Substitutions in a minibinder designed against a bacterial acyl-CoA thioesterase

The starting design is a 90-residue minibinder that lays its first strand along a strand of a bacterial acyl-CoA thioesterase, with helices meeting the neighbouring surface. All structures and effects on binding described here come from computation rather than measurement.

Target sequence: MEIRIYYEDTDCGGVVYYANYLKYFERARTHYLEDRGLSVAGLMAEGTVFVVVHAEANYRSPARYGETLMIETVISETTAASFTFAHVIKNAASGRVVVEGSARLAATDGNGKVKRLDRDLVAALRSAAHP

Starting design: GKKERYIELDAIFFGNLFDKRLSQGEGIKLSLSRKLDDNSKDIDVTIRDSNGEILLKSKLPFDEKNFDSDKVIEKLHELLKEFDEKVEKN

In silico complex, binder last:
Amino acid sequence: MEIRIYYEDTDCGGVVYYANYLKYFERARTHYLEDRGLSVAGLMAEGTVFVVVHAEANYRSPARYGETLMIETVISETTAASFTFAHVIKNAASGRVVVEGSARLAATDGNGKVKRLDRDLVAALRSAAHP
Amino acid sequence: GKKERYIELDAIFFGNLFDKRLSQGEGIKLSLSRKLDDNSKDIDVTIRDSNGEILLKSKLPFDEKNFDSDKVIEKLHELLKEFDEKVEKN
């Protein structure tokens, strides 16, 4: 997934504000689901609510106005009740690593109780992206 | 104008810890954690340098069942603004 950096993404020095990377990660996770025929709304309608229980961002280098960034997203771990996204944000032209991130999401029943991941859901999360 | 500079200074204060560490070639790591079976709605916040040393450890009150990155970011900004104001003494 590609992100063009505009001034609205940066502080007064033209550096991407650190918190915006968390938004970029969330967009990347949404795209990951959609590319596999899934959606947060659809999963909620089927009785599964995902809650982020752990998130990390390792800030390696700044990005500035005018850069184009590339986000790479994979599932790095799956348990009986959770899965973890891993993200890498790079400058698209140079490959310079900007931020590394991860988010662990637990499946719940909408009342905050942890529930088991559906086997069909796990298979969908591991599938290749749809064109 | 001066009012425009004032708004930009607030954004600079939010970024000073991160920008200073990154410009010196030092990485910084932000970690957010929440326990699902805890009646406490707090998010544990830890910021570490590249050596794993803790630069900030705190709790964010967060009484919402679903994490929304915008809402988490908003509360994180409030925490980091208070922290930067206390640390920025030079």

Target residues are always marked as such, and all others belong to the binder. In strand 1, I28, L30, L32 and R34 form backbone hydrogen bonds with target Y59, A57, A55 and V53, respectively, while K29 makes a salt bridge with target E56. F18 and L22 of helix 2 rest against target Y59, and helix 3 lies across target Y17, Y18, A19, L22, K23 and E26. Each candidate is built on, and compared with, the best design so far, called the template.

Candidate 1. I73V and L80D alter helix 3, where I73 packs against target A19, L22 and K23, and L80 against target Y18. By the model, this candidate is more likely to bind, and it becomes the template. V73 retains target A19 and K23, D80 hydrogen-bonds to target Y17, and L30 now reaches target Y18. A carboxylate may suit the polar edge of a tyrosine, although neither substitution is tested alone.

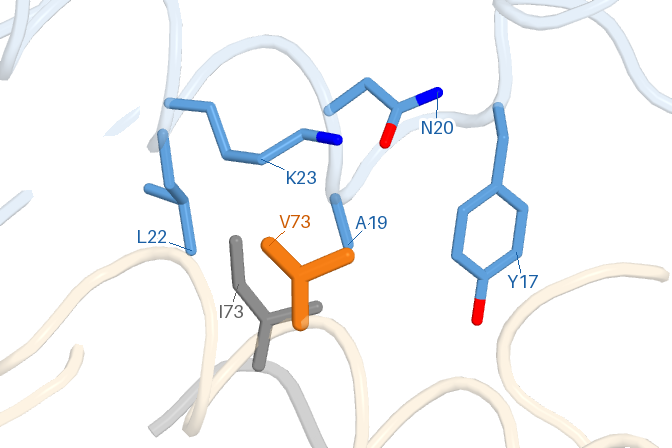
I73V near target Y17, A19, N20, L22 and K23, with the old side chain gray, the new one orange and target residues blue. Only one of the repeated predictions is pictured each time, with dashes for its possible hydrogen bonds; the text follows the consensus of the predictions, so the two can differ.

Candidate 2. L30I changes the strand residue touching target Y18, and F67K replaces a loop residue resting on target V52. Predicted binding becomes far less likely, so the template stays. I30 keeps its backbone bond and touches target Y18 and Y59, but K67 finds no lasting partner. The cost could lie in the altered branching at position 30 or in exchanging a ring for a charge beside a target valine.

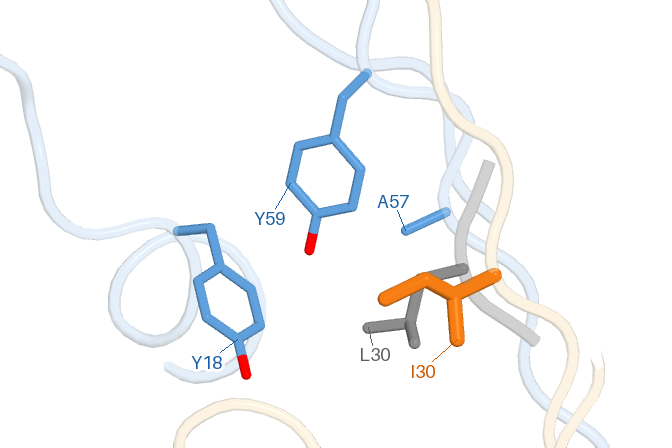
L30I with target Y18, A57 and Y59.

Candidate 3. L32F enlarges a strand residue whose contact is a backbone bond to target A55. The model rates the candidate less likely to bind, and it is set aside. F32 keeps that bond and adds packing against target L22 and A55, while D80 stops packing on target Y17. Added contact is not necessarily a better fit, and the ring may be bulky enough to shift the surrounding interface.

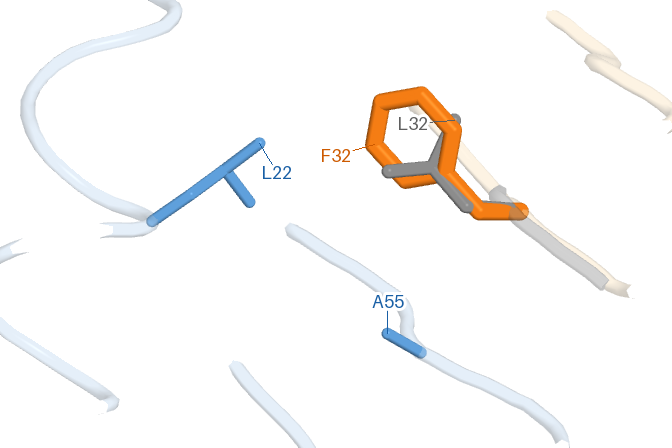
L32F beside target L22 and A55.

Candidate 4. D68H and D70N remove two acidic side chains. D68 lies near the like-charged target E26, and D70 only grazes target K23. The modelled likelihood of binding is about the same, and neither substitution is kept. H68 and N70 make only marginal contact with those same residues, suggesting that these charges are peripheral or that their effects cancel.

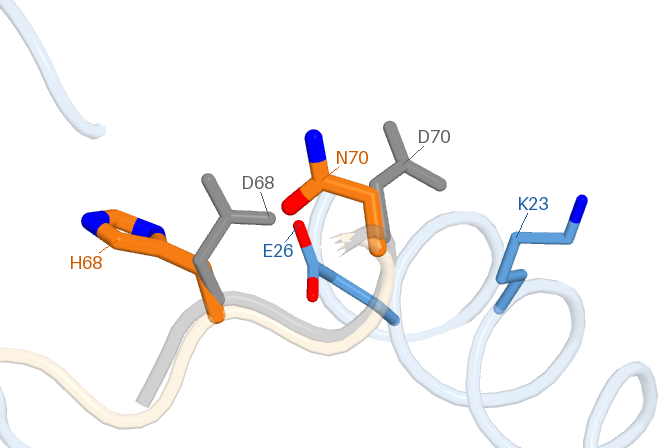
D68H and D70N with target K23 and E26.

Candidate 5. L22F, K29R and R34S are applied together. L22 packs against target Y59, K29 touches target N58 and pairs with target E56, and R34 bonds through its backbone to target V53. This combination is less likely to bind, by the model, and is dropped. F22 extends to target P62 and S34 retains the backbone bond, but R29 loses the salt bridge. That loss is a plausible cause, and it shows that conserving a charge need not conserve an ion pair.

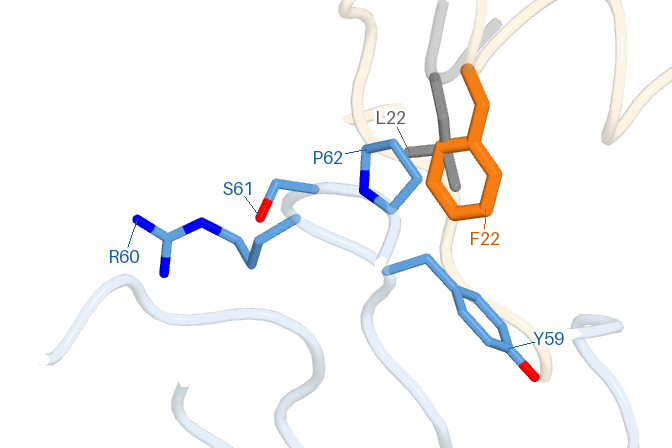
L22F near target Y59, R60, S61 and P62.

Candidate 6. L30S, R34N and L76S introduce small polar side chains. L30 touches target Y18, R34 pairs with the backbone of target V53, and L76 rests on target A19. The model finds binding far less likely, and the template is retained. No reliable bound arrangement emerges, so new contacts cannot be described. Removing two leucines may deprive both the strand and helix 3 of nonpolar support.

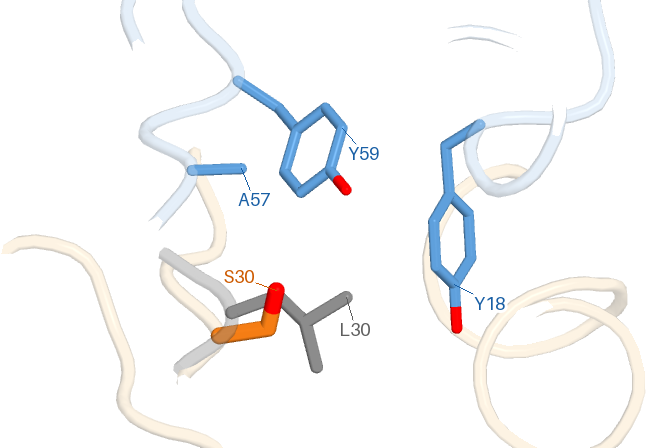
L30S with target Y18, A57 and Y59.

Candidate 7. F14T removes a helix 1 ring that packs against target Y18, and S31T modifies a strand residue that skims target H54, A55 and E56. The candidate is about as likely to bind as the template in the model and is not adopted. T14 has no persistent target contact, T31 packs against target E56, and S33 loses its hydrogen bond to target H54. The ring at position 14 appears dispensable, unless T31 compensates.

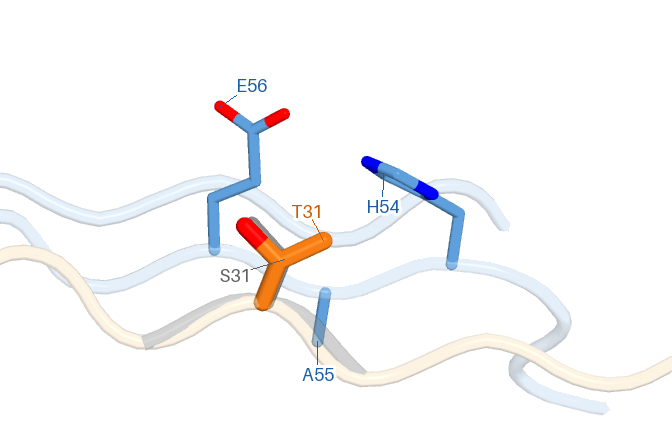
S31T alongside target H54, A55 and E56.

Candidate 8. L30A shortens the side chain touching target Y18, and V72P places proline in helix 3, where V72 brushes target L22. By the model, binding is far less likely, and both are discarded. The complex cannot be placed with confidence. Alanine may leave a cavity, while proline lacks the amide hydrogen used in helical bonding. Every replacement of L30 so far accompanies a large decline, though always with other substitutions present.

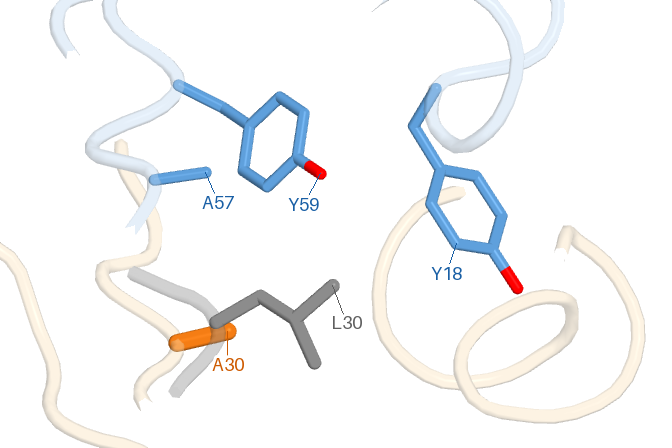
L30A with target Y18, A57 and Y59.

Candidate 9. I28V trims a residue that both packs against target Y59 and bonds to its backbone. The predicted chance of binding is essentially unchanged, as is the template. V28 preserves both interactions, and L22 gains contact with target S61 and P62. Valine, like isoleucine, is β-branched and well suited to a strand, which probably explains the tolerance.

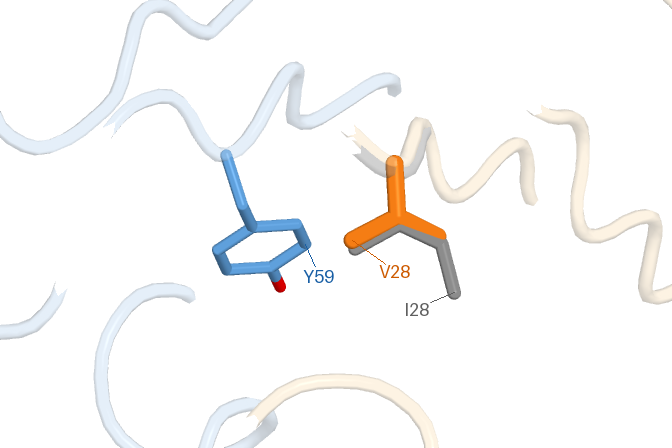
I28V against target Y59.

Candidate 10. S33A, R34Y and S69R affect residues that hydrogen-bond to target H54, V53 and E26, respectively, and S69 also fits against target L22 and K23. The result is far less likely to bind, according to the model, and is not carried forward. No dependable binding geometry is obtained. Arginine might seem a good partner for target E26, but it may be too large for the space serine occupies; the strand substitutions could equally be responsible.

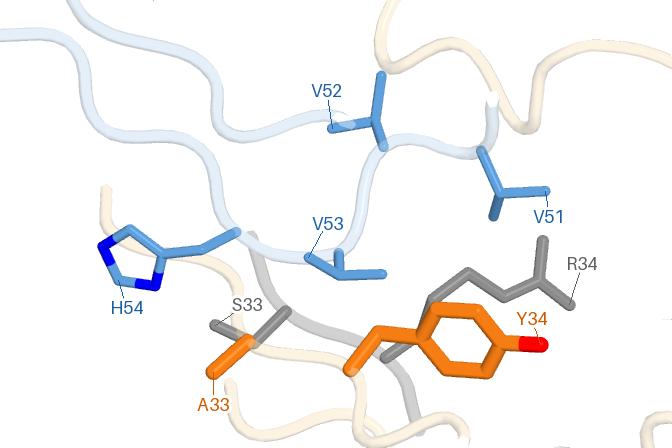
S33A and R34Y near target V51, V52, V53 and H54.

Candidate 11. F18M, D38L and D80Y are combined. F18 packs against target Y18 and Y59, D38 has no regular target contact, and D80 hydrogen-bonds to target Y17. Modelled binding is less likely, and the template stands. M18 touches both of its predecessor's partners, and L38 remains off the interface. Y80 packs against target Y17 and Y18 without the hydrogen bond, while F14 and L30 lose target Y18. A large ring at position 80 may disturb the packing around these tyrosines.

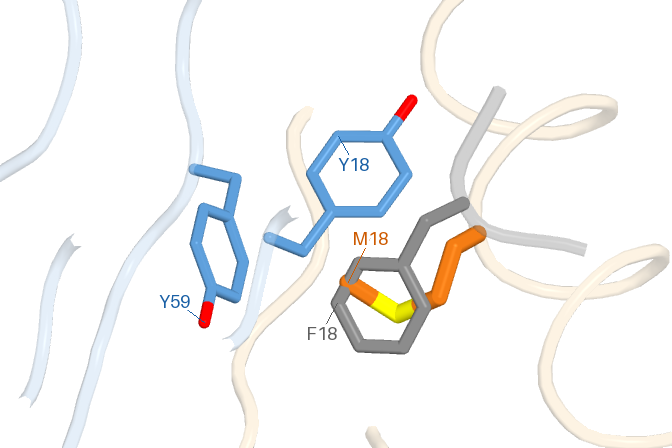
F18M with target Y18 and Y59.

Candidate 12. L32F is joined by D70E and L76I. In the template, L32 bonds to the backbone of target A55, D70 lightly touches target K23, and L76 packs against target A19. The model judges the candidate less likely to bind, so it is passed over. F32 reaches target L22, E70 grazes target E26, and I76 adds target Y18. As in candidate 3, D80 loses its packing on target Y17, consistent with phenylalanine at position 32 being sufficient to explain the decline.

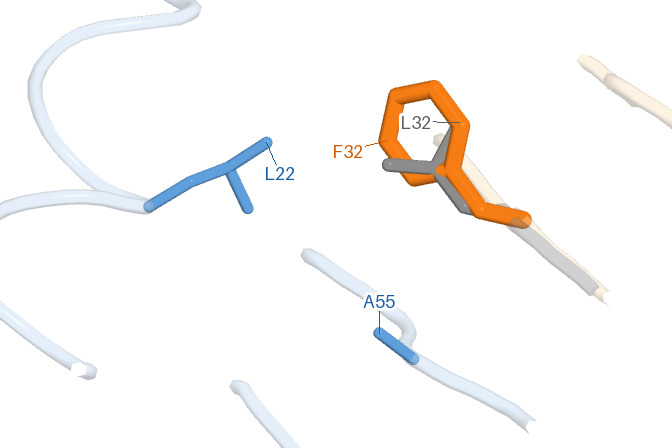
L32F next to target L22 and A55.

Candidate 13. F18M, L22M and I28V change three residues that pack against target Y59, with F18 also touching target Y18. Binding is about equally likely by the model, and the template is left as it is. All these contacts persist, so this patch seems to accept varied nonpolar side chains. The tolerance of M18 here also points toward D80Y or D38L as the liability in candidate 11.

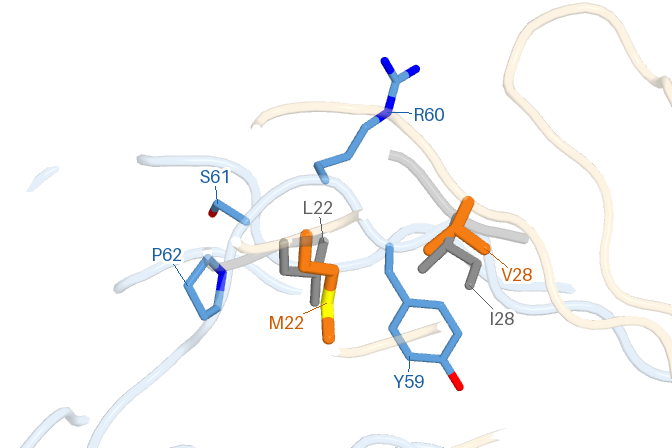
L22M and I28V near target Y59, R60, S61 and P62.

Candidate 14. F14T is paired with Q24N and K65L. F14 packs against target Y18, Q24 has no sustained target contact, and K65 just reaches target V51. The model makes this candidate more likely to bind, and it is the new template. T14 and N24 stay clear of the target, and L65 only skims target V51 and G112. Elsewhere, L30 gains target L22, R34 adds a hydrogen bond to the backbone of target V52, and F67 leaves that residue. The benefit may be an indirect reseating of the strand, since the substituted residues' own contacts do not explain it.

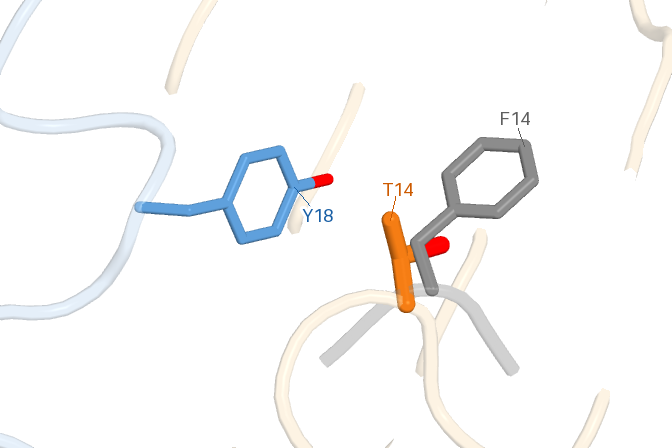
F14T beside target Y18.

Candidate 15. H77R replaces a helix 3 residue that packs against target Y17. With this single substitution, predicted binding is more likely, and R77 enters the template. It keeps the packing and adds a backbone hydrogen bond with target Y17, while N16 gains a hydrogen bond to target D11. The long, flexible arginine may lie better along the tyrosine and let the nearby polar groups settle into place.

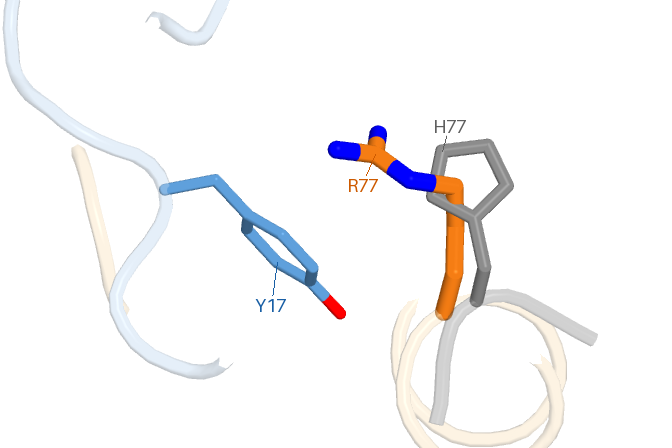
H77R against target Y17.

Candidate 16. G25P and R48E alter residues without steady target contacts, while S69A removes a hydroxyl that hydrogen-bonds to target E26. The candidate is less likely to bind in the model and is not retained. A69 keeps its packing and backbone bond but loses the side-chain bond, P25 grazes target Y59 and R60, and E48 stays out of contact. N16 and D19 also lose hydrogen bonds to target D11 and Y18, respectively. The missing hydroxyl or a proline-stiffened loop could account for the decline.

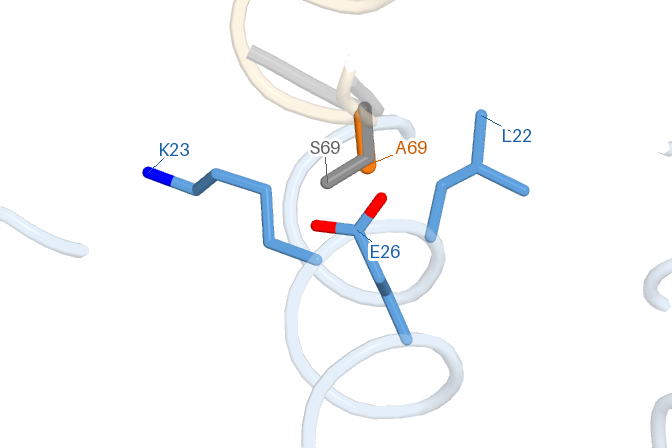
S69A with target L22, K23 and E26.

Candidate 17. I12E places a charge at a position now lacking stable target contact, and F18T shrinks a residue packed against target Y18. By the model, binding becomes less likely, and the template is kept. E12 gains no partner, T18 still touches target Y18, and the bond between N16 and target D11 disappears. Threonine may supply too little nonpolar bulk where methionine could suffice, although E12 may also contribute.

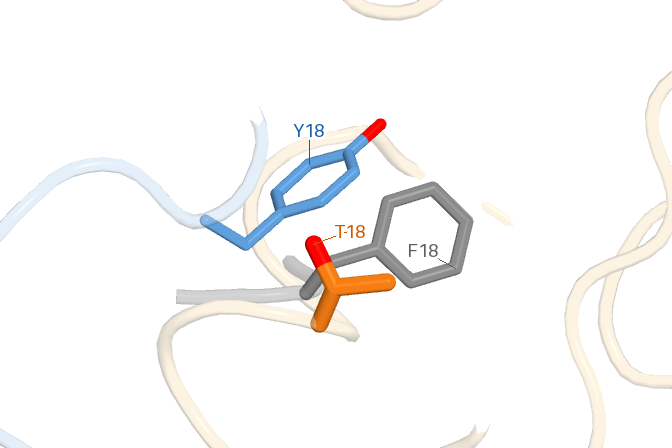
F18T beside target Y18.

The best design overall is candidate 15, which carries F14T, Q24N, K65L, I73V, H77R and L80D. It is far more likely to bind than the starting design, by the model, and its interface is predicted with confidence.

Final design: GKKERYIELDAIFTGNLFDKRLSNGEGIKLSLSRKLDDNSKDIDVTIRDSNGEILLKSKLPFDELNFDSDKVVEKLRELDKEFDEKVEKN

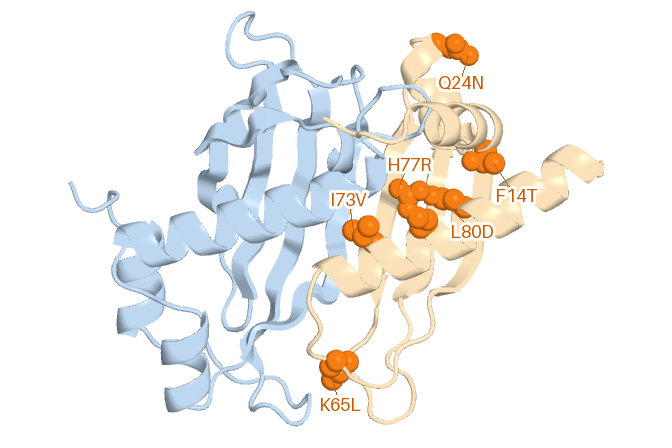
The final complex, with the target pale blue, the binder pale orange and side chains that differ from the start shown as orange spheres.

Against this target, the predictions favor a strand, residues 28 to 34, that pairs with the backbone from target V53 to Y59. Along it they favor leucine at positions 30 and 32 against target L22, lysine at 29 opposite target E56, and retention of R34. The patch at target Y18 and Y59 takes nonpolar side chains with some latitude: phenylalanine or methionine at 18, leucine or methionine at 22, and isoleucine or valine at 28.

On helix 3, the favored pattern is a small hydrogen-bonding serine at 69 facing target E26, aliphatic V73 and L76 over target A19, and polar R77 and D80 at target Y17, with D80 also bonding to target Y18. N16 and D19 add hydrogen bonds to target D11 and the target Y18 backbone. Only the benefit of R77 is shown in isolation.

The clearest substitution to avoid is phenylalanine at 32. With less certainty, because they occur only in combinations, the predictions also disfavor replacing L30, giving up the K29 salt bridge or the S69 hydroxyl, placing threonine at 18 or tyrosine at 80, and introducing proline at 25 or 72.